Mutating a minibinder against CinA C-terminal domain-containing protein

The target is CinA C-terminal domain-containing protein, possibly a single domain of it.

Target sequence: MSLSADSELQQLAEALGQQLLAARERLVTAESCTGGWIAKAVTDVAGSSHWFDCGMAAYSYEAKQALLGVRPQTLEVHGAVSRDTVIEMVSGALVNSGASIAVAVTGIAGPGGGSDDKPVGTVWIGWKRRGGYATAQLFHFNGDRDAVRRQTVAAALRGLSALL

Starting binder: MTKREERILYYTVLLKKFQKRIKRLEKIGDEDAKVQIAEIKDFMERLLEGLPADERKEVEEELKR

A model of the two together, with the target as the first chain:
Amino acid sequence: MSLSADSELQQLAEALGQQLLAARERLVTAESCTGGWIAKAVTDVAGSSHWFDCGMAAYSYEAKQALLGVRPQTLEVHGAVSRDTVIEMVSGALVNSGASIAVAVTGIAGPGGGSDDKPVGTVWIGWKRRGGYATAQLFHFNGDRDAVRRQTVAAALRGLSALL
Amino acid sequence: MTKREERILYYTVLLKKFQKRIKRLEKIGDEDAKVQIAEIKDFMERLLEGLPADERKEVEEELKR
């Protein structure tokens, strides 16, 4: 693990925290493939309790349904790694928390789990502010499991900053 | 309790909390409250859609009490 890579996540999280405080926003995260890494990155910032509400790590289909309200039909038709799933994840996280802004991630970090249609490195990230529209973006990240997850965390944080 | 009974209890408690939140928002009644009510109602429906039909009916009956 490179010191510059850890520096990047630390810098992104610190900048995001300042933006969230200034905007009086509180953040919730909904994570599948990153396993809680976004929540860890933002809570590494001292004082994050002023702007971070909670993190939900929802790996199983049952957890996505119970915690985030992802519809069974969405998982069946589109799969867990899909635009429709990440939109439902991010929207559910906002309702099922005290937060005002949310990010959700679902993807295939590898080394297994990929397919021709959704190869390893396929990640959907979704963002939403309370009362606004959810947006989602597809990424194709290179590298091993750690690299895919790390790039996902960075992209999630950058997308949150862009909304503020 | 059985897993079935645990699911019915879990969703009943959770959905009753959201019903109370909707009532508080209805008392406020401004445009922000109306948006939040719609989002909460959509979320509640998505949770119910995740249940087997018989369990959904039992939860819905409990919500009426």
């Amino acid at each position: 693990m490179s010191l510059s890579a850890d520096s990047e996540l630390q810098q992104l999280a610190e900048a995001l925290g300042q933006q969230l405080l200034a905007a009086r926003e509180r953040l919730v995260t909904a994570e599948s493939c990153t396993g809680g890494w976004i929540a860890k990155a933002v809570t590494d910032v001292a004082g994050s309790s002023h702007w971070f509400d909670c993190g939900m790590a929802a790996y199983s289909y049952e957890a996505k349904q119970a915690l985030l309200g992802v519809r069974p039909q969405t998982l069946e038709v589109h799969g867990a790694v899909s635009r429709d799933t990440v939109i439902e994840m991010v929207s559910g996280a906002l309702v099922n928390s005290g937060a005002s802004i949310a990010v959700a991630v679902t993807g295939i970090a590898g080394p297994g789990g990929g397919s021709d249609d959704k190869p390893v490195g396929t990640v959907w990230i979704g963002w939403k502010r309370r009362g606004g529209y959810a947006t989602a973006q597809l990424f194709h990240f290179n590298g091993d499991r750690d690299a895919v997850r790390r790039q996902t965390v960075a992209a999630a944080l950058r997308g949150l900053s862009a909304l503020l | 309790m059985t897993k079935r009974e645990e699911r019915i209890l879990y969703y009943t408690v959770l959905l009753k909390k959201f019903q109370k939140r909707i009532k508080r928002l209805e008392k406020i009644g401004d445009e922000d409250a109306k948006v939040q009510i719609a989002e909460i109602k959509d979320f509640m429906e998505r949770l119910l859609e995740g249940l087997p039909a018989d369990e959904r009916k039992e939860v819905e009956e409990e919500l009426k009490r």

All structures and binding outcomes here are computed predictions, untested by experiment.

1. In the starting binder, the first template, F43 on helix 2 lies against target L68, G69, G92, V95 and N96. Binder L47 grazes target Q65, A66 and G69, while V13 on helix 1 makes no lasting contact. What does V13T+F43V+L47F do?

Prediction: It greatly destabilizes the complex, and the template stays. No reliable binding arrangement emerges. Shrinking F43 may cost packing, but the three mutations cannot be judged separately.

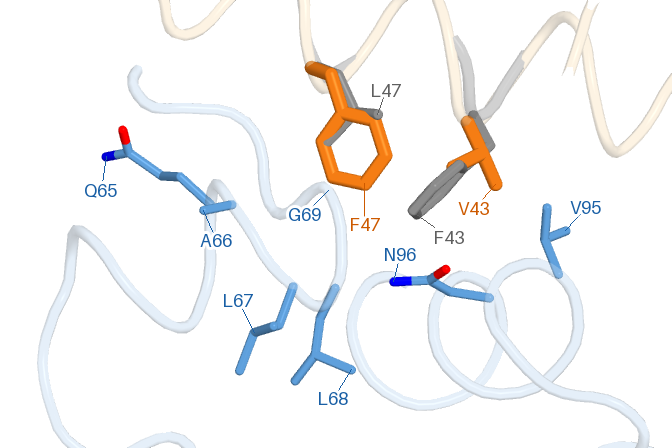
F43V and L47F, overlaid on the template's pose near target Q65 to G69, V95 and N96, with old side chains gray, new ones orange and target residues blue. In every panel, a dashed line is a polar contact in that particular model; the text goes by what most predictions agree on, which may be fewer bonds.

2. Binder E39 forms a salt bridge with target K128. Binder R46 rests against target G69, R71 and E88, hydrogen bonding to the backbones of G69 and E88. How does E39L+F43I+R46L, which also replaces the F43 ring, fare?

Prediction: Affinity is far lower, and the mutations are dropped. The binder cannot be placed with confidence. Leucine can supply neither the salt bridge nor the side-chain hydrogen bonds, which may compound the loss of the ring.

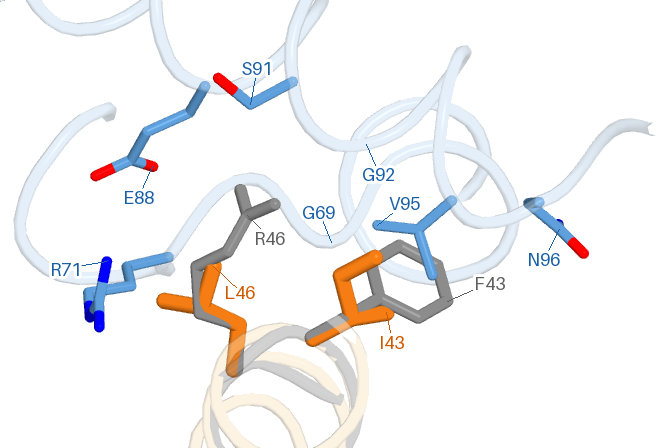
R46L and F43I, overlaid on the template's pose near target G69, R71, E88, G92 and V95.

3. Binder E31, on helix 2, has no regular partner on the target. Does E31A matter?

Prediction: The mutation is harmless but brings no gain, so it is not kept. Alanine makes no lasting contact either, which probably explains the indifference.

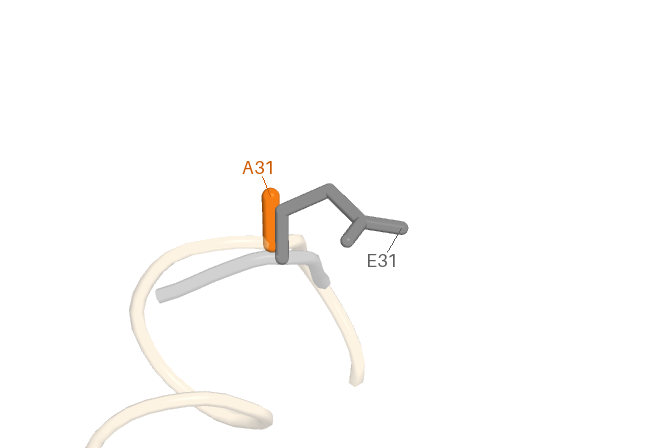
E31A, with no target residue near enough to draw.

4. Binder Y11 brushes target A66, F43 covers the patch around target G92 and V95, and R46 bonds to the target backbone. What follows from Y11V+F43V+R46F?

Prediction: Affinity is about the same, and the template stands. The binder shifts, leaving V11 without a steady contact and V43 against target V95. F46 lies on target R71 and E88, with a backbone hydrogen bond to R71. Binder R7, Y10 and K17 pick up target P72, Q65 and N96, respectively, while binder D42 and E49 lose their salt bridges to R71. Gains and losses appear to cancel.

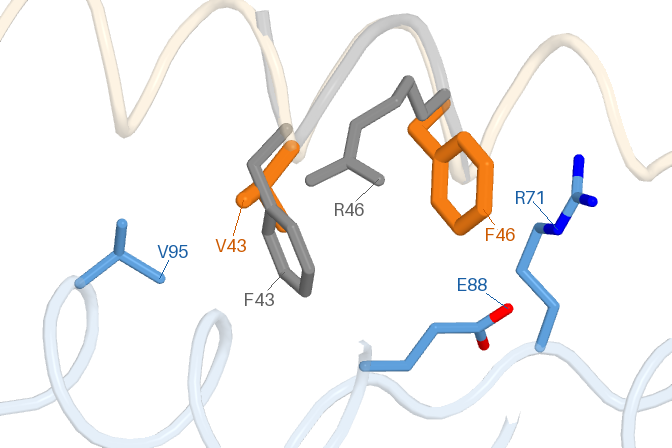
R46F and F43V near target R71, E88 and V95, with the old binder overlaid on the new pose.

5. This round changes only binder F43, which spans target L68, G69, G92, V95 and N96. What is the effect of F43L?

Prediction: The variant binds far more weakly and is set aside. It has no dependable pose. Hydrophobicity alone seems insufficient in this template: a flat ring may cover the backbone exposed at the target's glycines better than branched leucine does.

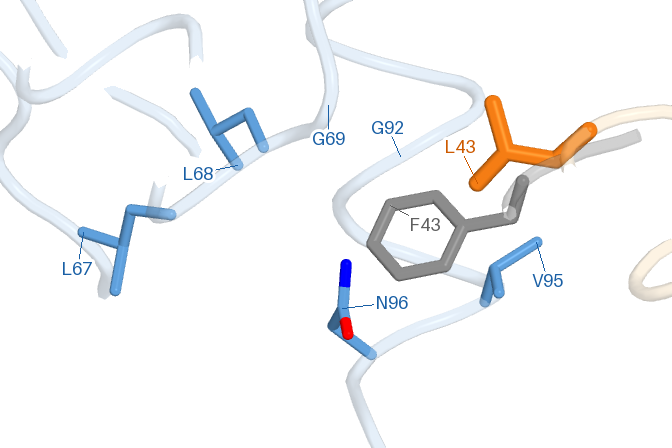
F43L beside target L67, L68, G69, G92, V95 and N96.

6. Binder E49 pairs its negative charge with target R71. What happens with E49A?

Prediction: Binding is essentially unchanged, as is the template. A49 only skims target R71, P72 and Q73. Binder D42 also loses its bridge to R71, but binder R46 no longer sits close to that like charge, so reduced repulsion may offset the lost attraction.

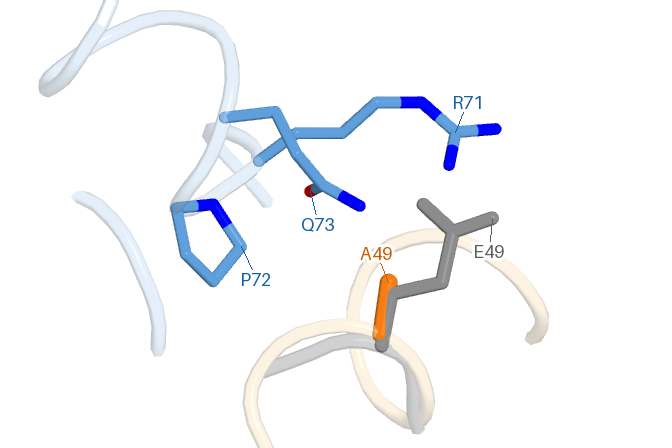
E49A beside target R71, P72 and Q73.

7. Binder Q36 leans on target R130. Binder L47 lightly touches target Q65, A66 and G69, and binder G50 just reaches Q65 and P72. How does Q36L+L47E+G50N compare with the template?

Prediction: The combination is very harmful and is discarded. No convincing complex is modelled. One possible cost is burying the charge of E47 against uncharged target residues, though this round does not isolate it.

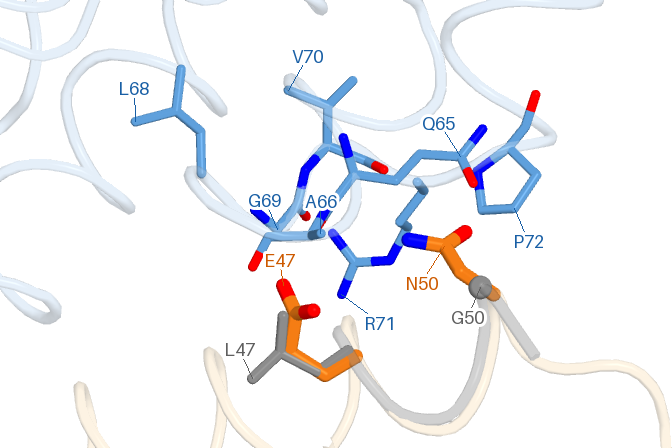
L47E and G50N, overlaid on the template's pose near target Q65, A66, G69 and P72.

8. Binder Y10 grazes target A66 and L67, R46 bonds to the backbones of target G69 and E88, and E49 bridges to target R71. What comes of Y10W+R46Q+E49M?

Prediction: Binding is much weaker, so the template remains. The binder's placement is uncertain. Bulky tryptophan or the altered polar contacts around R71 could be responsible, although round 6 suggests that the E49 bridge alone is dispensable.

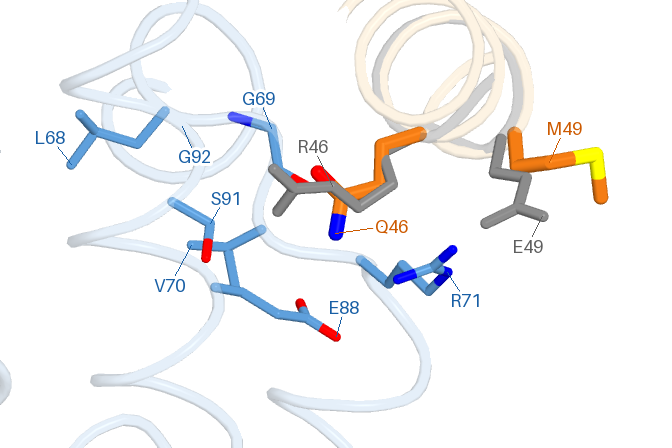
R46Q and E49M, overlaid on the template's pose near target G69, R71 and E88.

9. Binder F43 stretches from target L68 and G69 to V95 and N96, L47 skims target Q65, A66 and G69, and E49 pairs with target R71. What does F43V+L47F+E49D do?

Prediction: It stabilizes the complex and becomes the template. V43 sits on target G92 and V95, F47 covers A66 through G69, and D49 keeps the R71 bridge, though binder D42 loses its own. Binder K17 gains a hydrogen bond to target N96, E39 gains one to the backbone of target G131, and I40 meets target V95. The new ring plausibly takes over part of the old one's job. Yet round 1 shares F43V+L47F, and the contacts do not explain why the two differ so sharply.

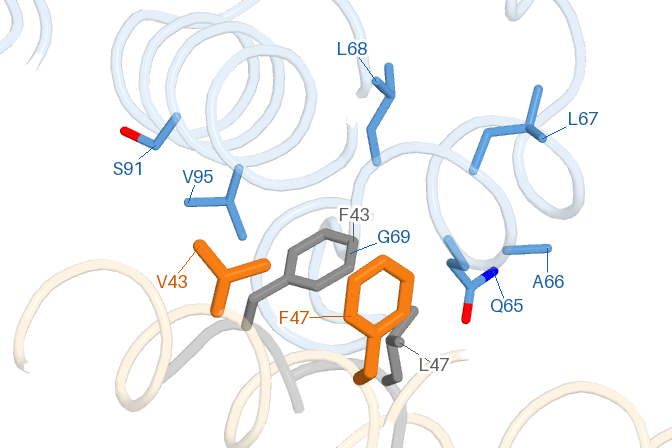
F43V and L47F beside target Q65 to G69, S91 and V95.

10. On helix 1, binder R21 donates a hydrogen bond to the backbone of target V95. How does R21K affect binding?

Prediction: The variant binds more tightly, and K21 is carried forward. Lysine bonds to the backbones of both V95 and S97 on the target. Its compact ammonium group probably fits these carbonyls, at the end of a target helix, better than arginine's broad tip.

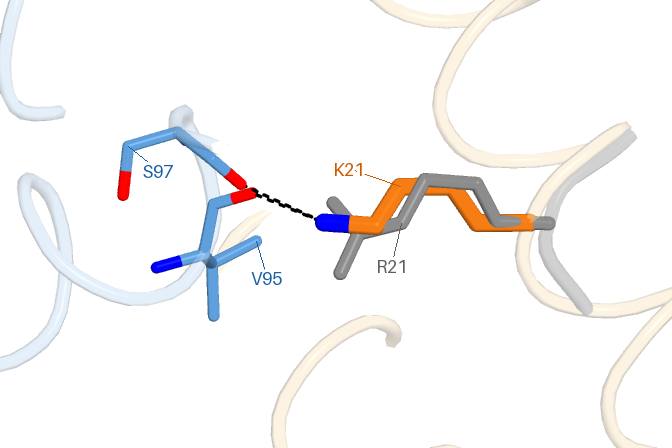
R21K beside target V95 and S97.

11. Binder Q36 now hydrogen bonds to target R130, V43 contacts target G92 and V95, and F47 covers target A66 through G69. What is the result of Q36E+V43A+F47K?

Prediction: Affinity falls steeply, and the template is retained. No trustworthy pose is found. Trimming valine while exchanging the ring for a charge likely removes much of the hydrophobic contact, but no single mutation can be blamed.

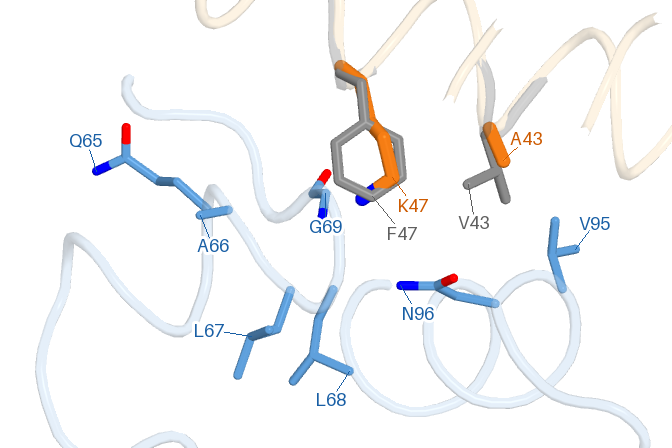
F47K and V43A, overlaid on the template's pose near target Q65 to G69, V95 and N96.

12. Binder A33 lies on helix 2 without a persistent target contact. Does A33S change anything?

Prediction: Affinity stays about level, and alanine remains. Serine also finds no steady partner, so its hydroxyl presumably adds nothing to the interface.

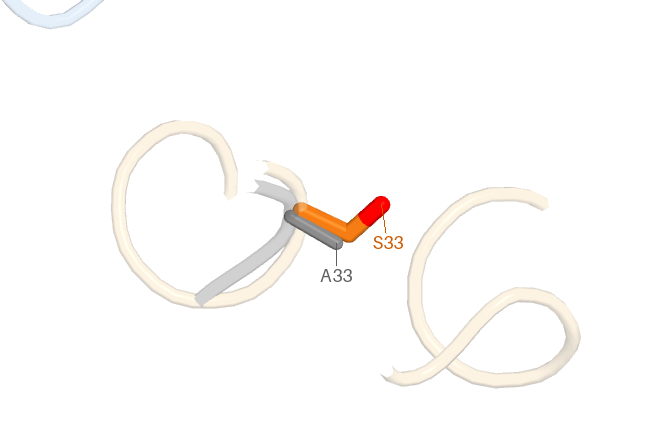
A33S, with no target residue close enough to show.

13. Binder Q36 lies against target R130 and hydrogen bonds to it. What does Q36E do alone?

Prediction: It is helpful and joins the template. E36 stays against R130 and forms a salt bridge, probably benefiting from added charge at nearly the same size. This points to V43A, F47K or both as the trouble in round 11.

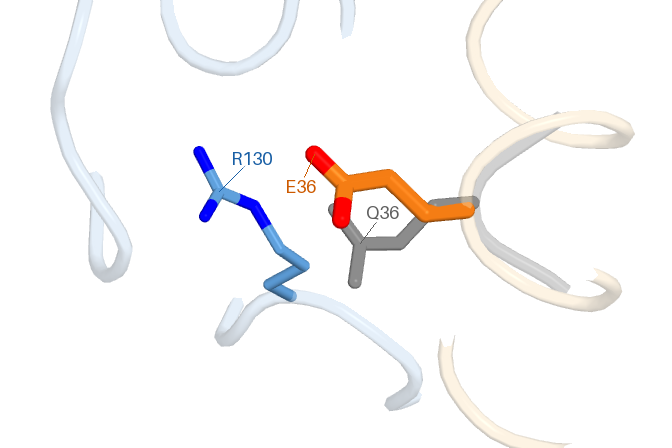
Q36E beside target R130.

14. Binder V13 on helix 1 and D30 in the loop have no stable target contacts, while G50 on helix 2 only brushes target P72. How does V13T+D30G+G50I fare?

Prediction: The variant is a better binder, and all three mutations are kept. I50 nestles against target Q65, G69 and P72, whereas T13 and G30 remain without steady partners. Added packing is the likeliest reason, perhaps aided by removing a glycine from the helix, but the other mutations may contribute.

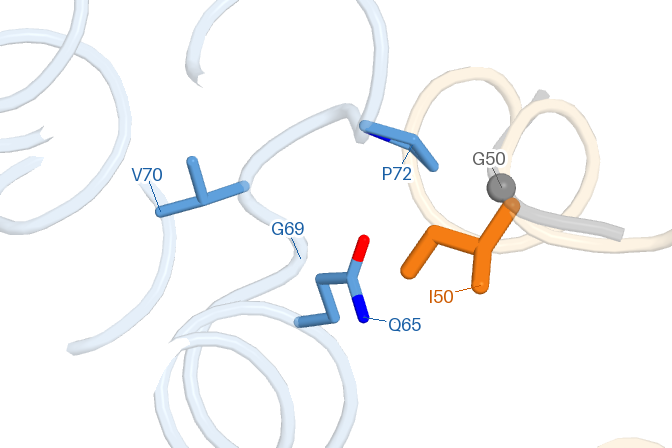
G50I beside target Q65, G69, V70 and P72.

15. Binder E39 bridges to target K128 and hydrogen bonds to the backbone of target G131. What happens with the shorter acid of E39D?

Prediction: The mutation is roughly neutral, and the template keeps E39. Aspartate holds the salt bridge but loses the backbone bond, suggesting that this bond contributes little.

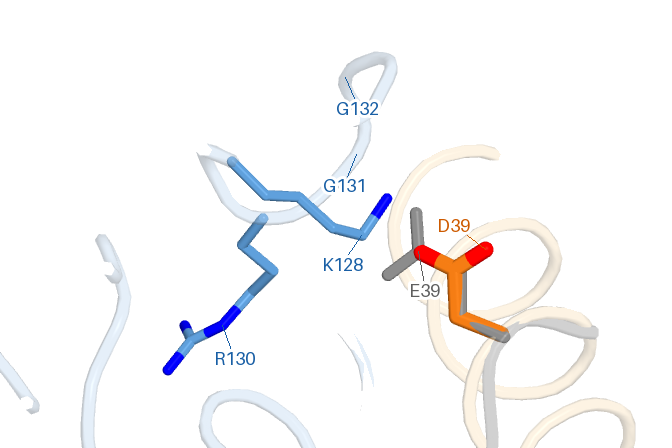
E39D beside target K128, R130, G131 and G132.

16. Binder E45 grazes target R71, R46 lies against target R71 and E88, and F47 rests on target L67, L68 and G69. What is the effect of E45Q+R46E+F47Y?

Prediction: The complex is strongly destabilized, and the mutations are not adopted. The binder has no reliable placement. E46 might be repelled by target E88, or the tyrosine hydroxyl might be buried without a partner; the round cannot separate these possibilities.

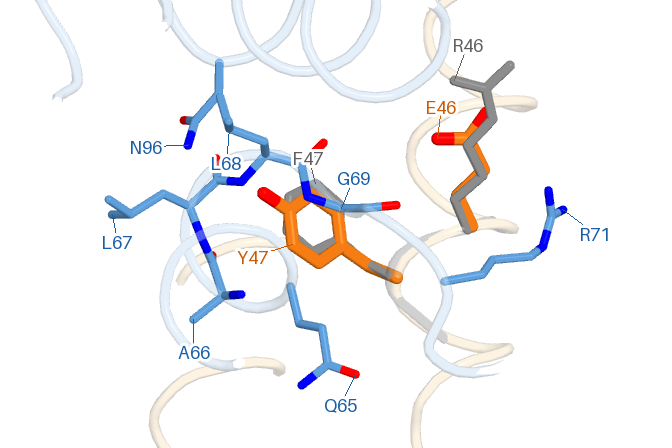
F47Y and R46E, overlaid on the template's pose near target Q65 to G69, R71 and N96.

The best design is the template from round 14, carrying V13T+R21K+D30G+Q36E+F43V+L47F+E49D+G50I. Its predicted affinity is far higher than that of the starting binder, and its interface is modelled with confidence.

Final binder: MTKREERILYYTTLLKKFQKKIKRLEKIGGEDAKVEIAEIKDVMERFLDILPADERKEVEEELKR

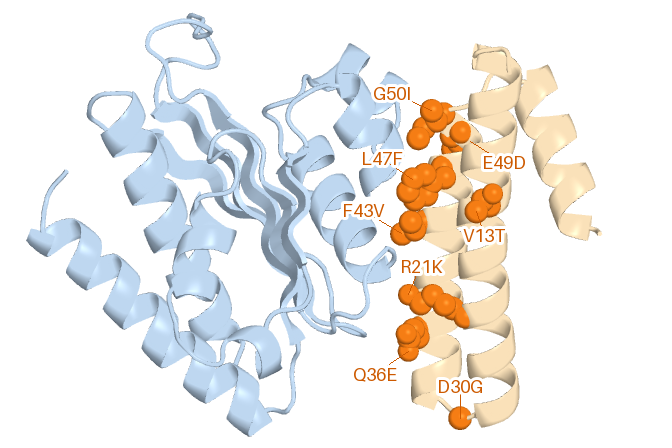
The whole final complex, with the target pale blue, the binder pale orange and side chains that differ from the start as orange spheres.

The predictions favor a hydrophobic strip along binder helix 2. It places phenylalanine at 47 over target L67, L68 and G69, valine at 43 on target G92 and V95, and isoleucine at 50 against target Q65, G69 and P72. These three residues arrive in combined mutations, so their individual worth is inferred. Binder F18 and I40 add packing on target V95, and binder V35 meets target G131.

Around this strip, the predictions favor acids facing the target's basic residues: binder 36 opposite R130, 39 opposite K128 and 49 opposite R71. The evidence is clearest at 36; either acid serves at 39, and alanine is tolerated at 49 in the starting binder. Exposed target backbone offers further anchors, with lysine preferred to arginine at binder 21 for target V95 and S97, and binder Y10 bonding to target A66.

The predictions disfavor giving up the ring at binder 43 without another at 46 or 47, and even a replacement ring is no guarantee. Combinations placing a charge or tyrosine at 47, alanine at 43, or leucine, glutamine or glutamate at 46 are all predicted to bind far more weakly. Such warnings depend on context: the three mutations predicted to be harmful together in round 1 are all present in the best design.